Designing a minibinder against a ketosteroid isomerase-like protein

This site posed a problem of mixed chemistry: aromatic and aliphatic side chains lay among charged groups and exposed loop backbone, so a binder had to cover greasy surface without leaving polar groups buried and unpaired. The target was a ketosteroid isomerase-like protein from Paraliobacillus, and the binder a helical miniprotein of 93 residues. All structures and binding effects here were model predictions, and experiments might show otherwise.

Target sequence: MDKHIFFQQFNEALMKGDLSFILASVTDDVSWTMIGNDVIEGKDKLANVLGSMDHTMEYNVKLDHIIIQDLEAAVNGTIEVTTSLNELKTYGFCDIYLLNNKVDGKIKEIKSYVIQQ

Starting binder: RRRRRRRLRRRIRRARRRLLALADPDDADLLEEIFDELENGKLTPYQLKIAYDIVADNPEARRLFRELMRVVRELRAIEEEDSEDEEERRRRR

Every mutation was in the binder, and each design was built on the running best, initially the starting sequence.

1. The first design carried K42H+Y46H. Binder Lys42 had rested against target His55, while Tyr46, on helix 3, hydrogen-bonded to target Asn11 and filled a pocket of Leu14, Met15, Tyr59, Val61, Ile79 and Phe93. The pair was predicted to impair binding. His42 only grazed the target, and His46 lost Asn11 and Phe93, probably because the smaller ring could not reach as deep.

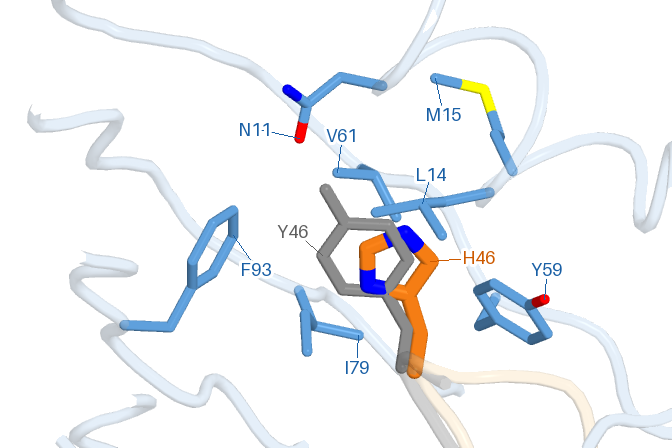
Y46H among target Asn11, Tyr59 and Phe93, with the old side chain gray, the new one orange and target residues blue. Throughout, dashed lines are the polar contacts of just the one model drawn; the text follows the consensus of the predictions, so the two can differ.

2. In E37K+K49P, binder Glu37 had hydrogen-bonded to target Thr56 and lain against His55 and Met57; binder Lys49 had crossed target Met34, Ile79, Phe93 and Val114 to form a salt bridge with Asp95. This design came out behind in the prediction. Lys37 found no stable partner, and Pro49 kept some hydrophobic contact but could not pair with the aspartate. Either polar loss could have been responsible.

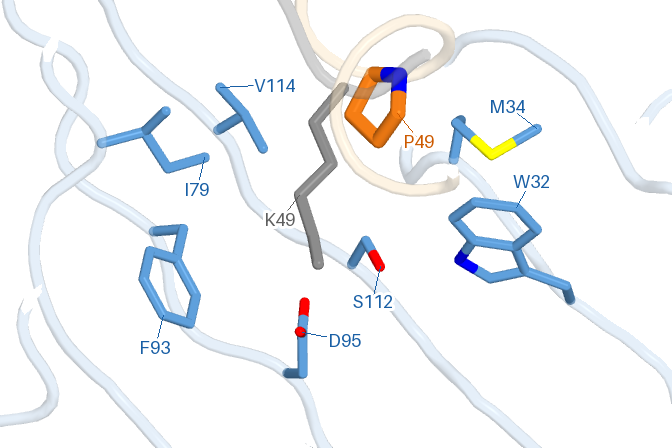
K49P beside target Met34, Asp95 and Val114.

3. D27W+G41H replaced binder Asp27, which formed a salt bridge with target Lys89, and Gly41, whose backbone bonded to that of target Ser52. Predicted binding was far worse. No reliable bound arrangement emerged, so there were no new contacts to explain the result.

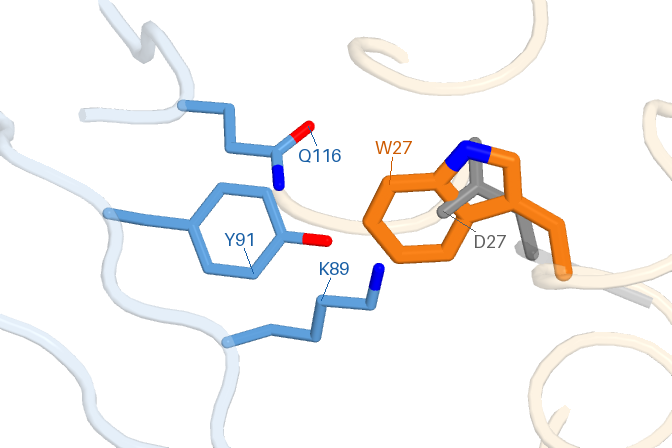
D27W with target Lys89, Tyr91 and Gln116.

4. D27W+K49I changed the binder's partners for target Lys89 and Asp95 together. It came out far behind in the prediction, and the binder again could not be placed with confidence. Neither new side chain could form a salt bridge, a plausible cause, although their effects could not be separated.

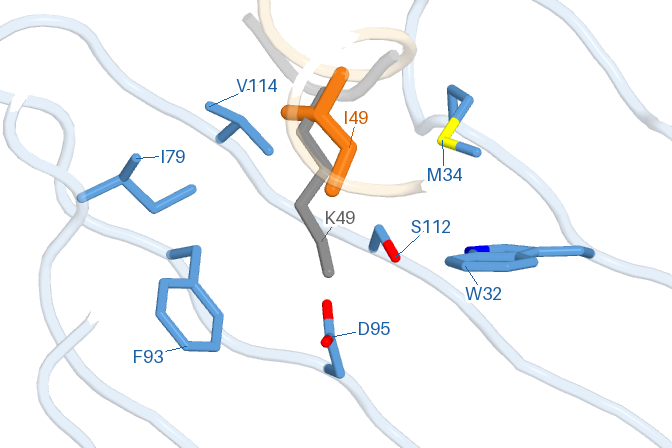
K49I with target Phe93, Asp95 and Val114.

5. Y46L+D53I altered the binder's pocket tyrosine and Asp53, which had touched target Tyr91, Ile115 and Gln116 and bonded to the Gln116 backbone. The design was predicted to bind worse. Leu46 lost target Asn11, Leu14 and Phe93, and Ile53 packed only against target Val114. Hydrophobic character alone apparently did not make up for the lost reach and hydrogen bonds.

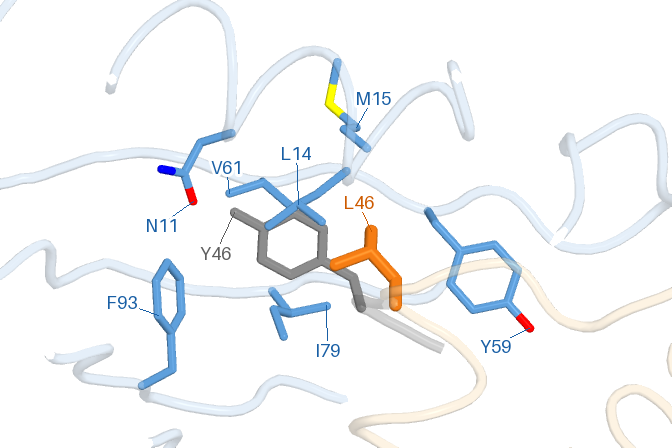
Y46L among target Asn11, Leu14, Tyr59 and Phe93.

6. In L43K+A56M, binder Leu43 had made a backbone hydrogen bond with target Gly51, and binder Ala56 had just brushed target Asn37. These mutations were predicted to impair binding severely. No trustworthy complex resulted, and since lysine could in principle make the same backbone bond, the contacts left the cause open.

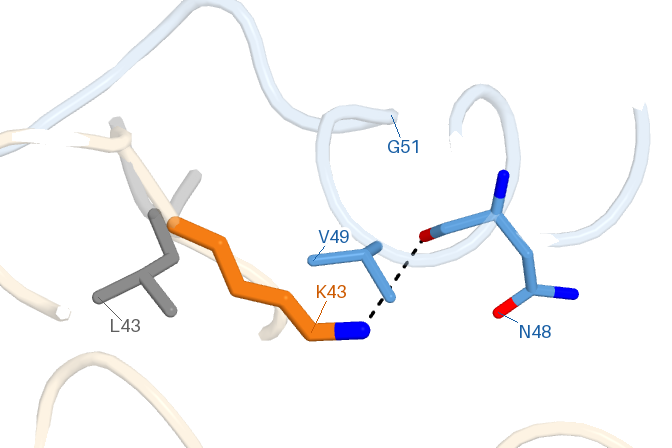
L43K near target Asn48, Val49 and Gly51.

7. G41Y+R66H changed the loop glycine paired with target Ser52, along with helix 4's Arg66, which bonded to the target Asn37 backbone and lay against Asp38. The prediction put this design behind. Tyr41 lost the backbone bond, while His66 traded its bond to target Asn37 for one to Asp38. The loop may have needed a conformation that glycine adopts most easily.

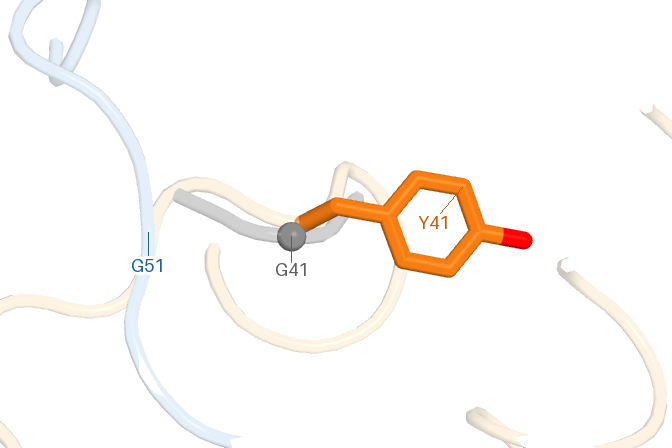
G41Y beside target Gly51.

8. I50L+R62Y involved binder Ile50, seated on target Ile79 and Tyr91, and binder Arg62, which skimmed target Gly36 and Asn37. Predicted binding was about the same, and the running best was retained. Leu50 kept the isoleucine's partners, and Tyr62 engaged target Asn37 and Asp38, but binder Asp53 let go of target Gln116. Gains and losses may have cancelled.

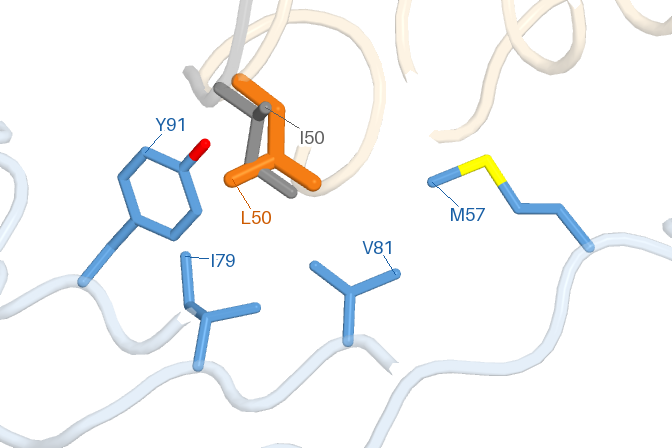
I50L with target Ile79, Val81 and Tyr91.

9. I50V+Y52L shortened the same isoleucine and replaced binder Tyr52, which had covered target Met34, Asn37 and Asp38 and hydrogen-bonded to Asp38. The pair was predicted to impair binding. Val50 still reached target Ile79 and Tyr91, but Leu52 lost Asp38, and binder Glu37 lost its bonds to target Thr56. That pointed, tentatively, to the polar contacts.

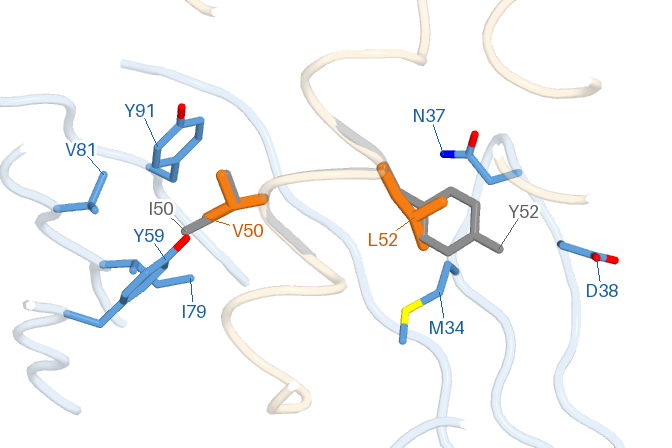
I50V+Y52L with target Met34, Asp38, Ile79 and Tyr91.

10. G41S+T44I returned to the binder loop, where Gly41 paired with target Ser52, and Thr44 touched target His55 and hydrogen-bonded to Tyr59. The design was predicted to bind far worse. Ser41 lost the backbone bond, and Ile44, lacking a hydroxyl, packed on target Met53 instead. Losing both polar anchors probably unsettled the loop.

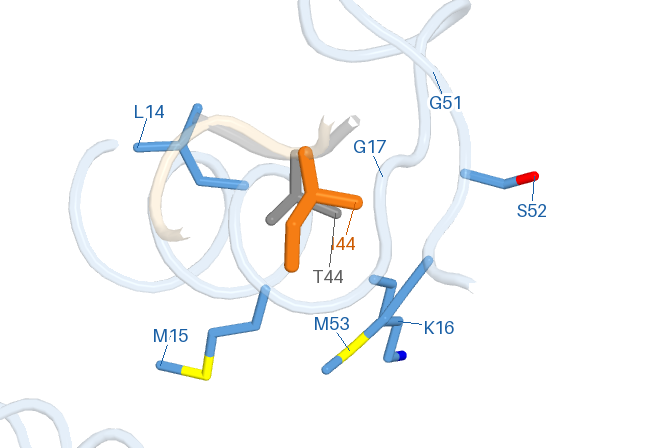
T44I near target Gly17, Ser52 and Met53.

11. In Q47L+A77R, binder Gln47 had lain on target Met57 and Tyr59, whereas binder Ala77 had no lasting target contact. This design came out ahead in the prediction and became the running best, with both mutations carried forward. Leu47 kept the same neighbours and Arg77 stayed clear of the target. Leucine plausibly suited the methionine and aromatic ring better than an amide did, though it was never tested alone.

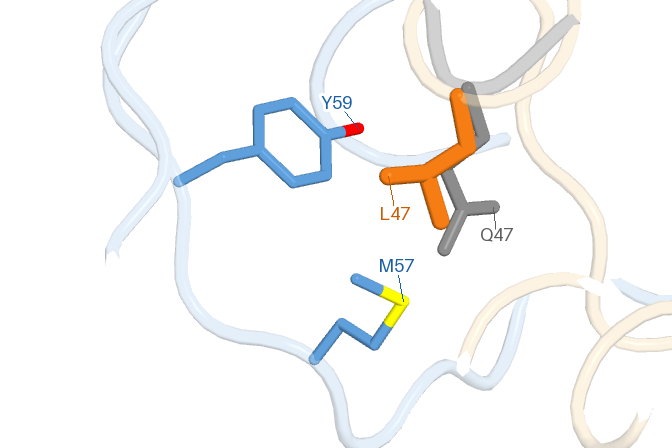
Q47L against target Met57 and Tyr59.

12. D27E+E37D kept both charges on helix 2 but changed their reach toward target Lys89 and Thr56, respectively. Binding was predicted to be worse. Glu27 lost its salt bridge, which passed to binder Asp26; Asp37 still bonded to target Thr56 but lost its backbone and the packing on His55 and Met57. Side-chain length seemed to matter as well as charge.

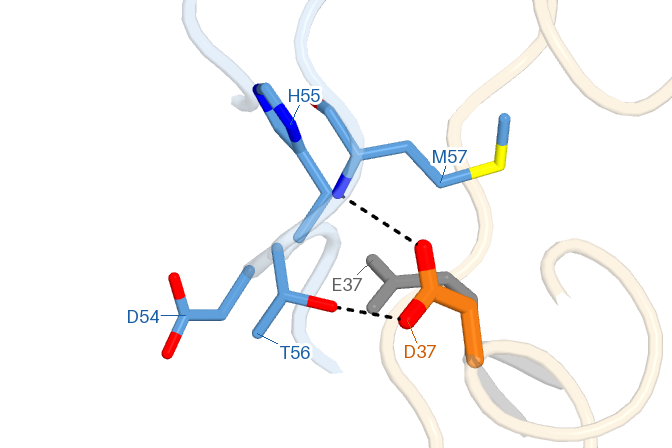
E37D beside target His55, Thr56 and Met57.

13. D26G+R73V replaced binder Asp26, which made a backbone hydrogen bond to target Lys89, and binder Arg73, which touched target Asn48 and lay close to the like-charged Lys45. The pair was predicted to improve binding, and both mutations entered the running best. Gly26 scarcely met the target, while Val73 packed on target Asn48 and Val49, and the binder loop gained contacts with target Met53. Relief of charge repulsion was a reasonable explanation, but the glycine could also have contributed.

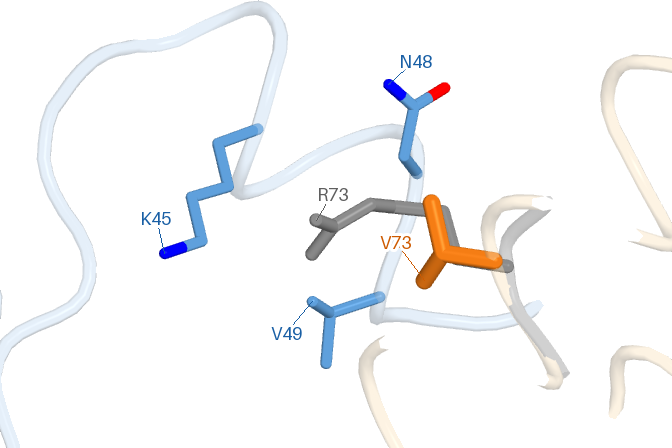
R73V with target Lys45, Asn48 and Val49.

14. D29E+Y46R lengthened binder Asp29, by then hydrogen-bonded to target Ser84, and again replaced the pocket tyrosine. It came out far behind in the prediction. Glu29 approached the like-charged target Glu87. Arg46 kept target Asn11 and most of the pocket, and even paired with Asp95, but burying a charge in such hydrophobic surroundings was probably costly.

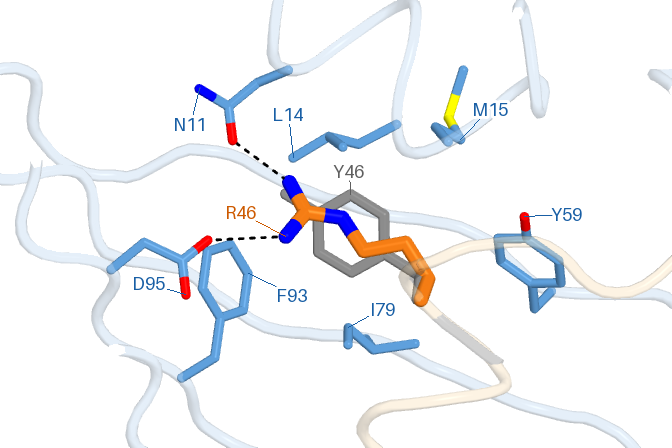
Y46R among target Asn11, Phe93 and Asp95.

15. L43I+P45G changed the leucine whose backbone bonded to target Gly51, and binder Pro45, which nestled against target Leu14, Trp32 and Leu50. Predicted binding was essentially unchanged, and neither mutation was kept. Ile43 preserved the backbone bond and added packing on target Leu50, while Gly45 bonded to the target Leu14 backbone, perhaps offsetting the loss of the proline ring.

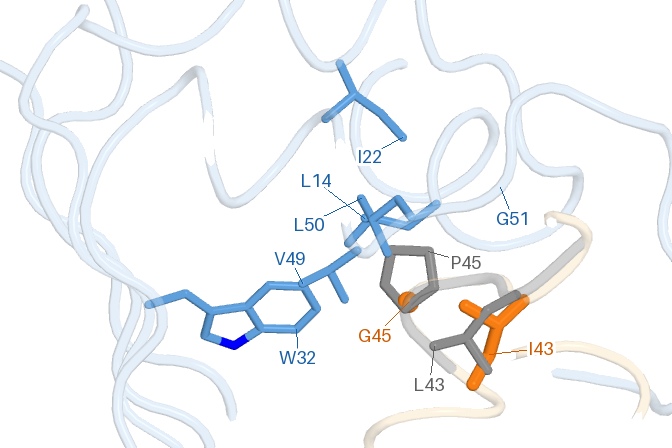
L43I+P45G near target Leu14, Trp32, Leu50 and Gly51.

16. In K49Q+E86P, binder Lys49 had still packed on target Ile79 and Val114 and paired with Asp95, while binder Glu86 had no steady partner on the target. The design was predicted to bind much worse. Gln49 touched target Met34, Ser112 and Val114 without the salt bridge, and Pro86 remained out of contact. The missing charge fitted the other results at position 49, although proline could also have disturbed helix 4.

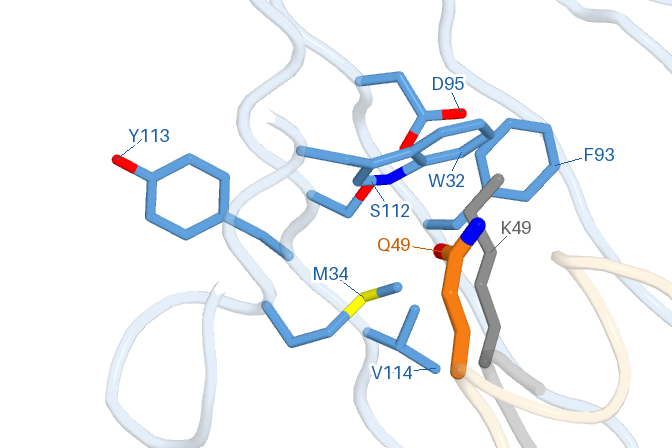
K49Q with target Met34, Asp95, Ser112 and Val114.

17. Y46R+R76H combined the pocket substitution with a change to binder Arg76, which had bonded to the target Asn48 backbone. The prediction placed it far behind, with no dependable docking geometry. A second large setback with Arg46, alongside a different companion mutation, strengthened the suspicion that the pocket disfavored arginine.

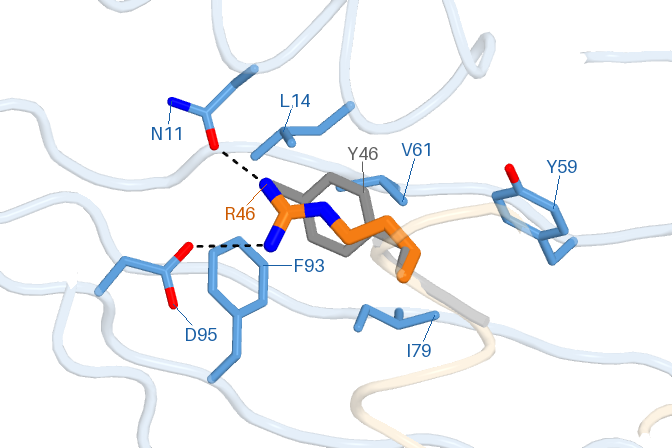
Y46R with target Leu14, Tyr59, Phe93 and Asp95.

The best design overall was design 13, carrying D26G+Q47L+R73V+A77R. It was predicted to bind far better than the starting binder, with a confidently modelled interface.

Final binder: RRRRRRRLRRRIRRARRRLLALADPGDADLLEEIFDELENGKLTPYLLKIAYDIVADNPEARRLFRELMRVVVELRRIEEEDSEDEEERRRRR

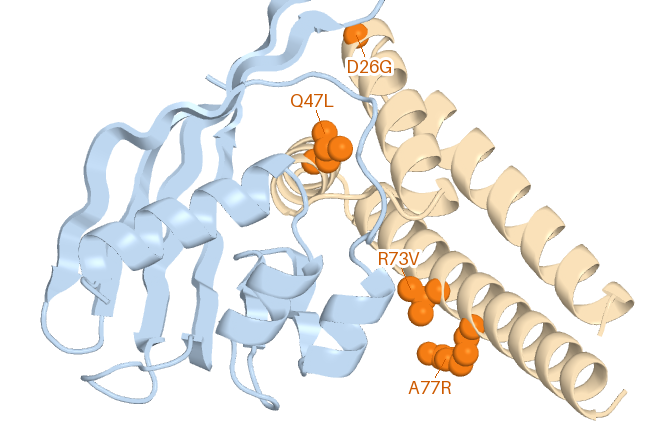
The final complex, with the target pale blue, the binder pale orange and side chains that differ from the start shown as orange spheres.

Because mutations came in pairs, preferences at single positions remained inferences. The predictions favored an interface centred on binder helix 3: tyrosine at 46 to fill the pocket and reach target Asn11, lysine at 49 for target Asp95, and tyrosine at 52 for target Asp38. Around these they favored leucine at binder position 47 over target Met57 and Tyr59, and isoleucine or leucine at 50 over target Ile79 and Tyr91.

At the edges, they favored binder Asp27 for target Lys89, Glu37 for target Thr56, Gly41 and Thr44 to secure the loop, and a small hydrophobic residue at 73 beside target Val49. They disfavored designs that put a smaller or charged side chain in the tyrosine pocket, removed the lysine's charge, added a side chain at 41, or altered the reach of the acids on helix 2.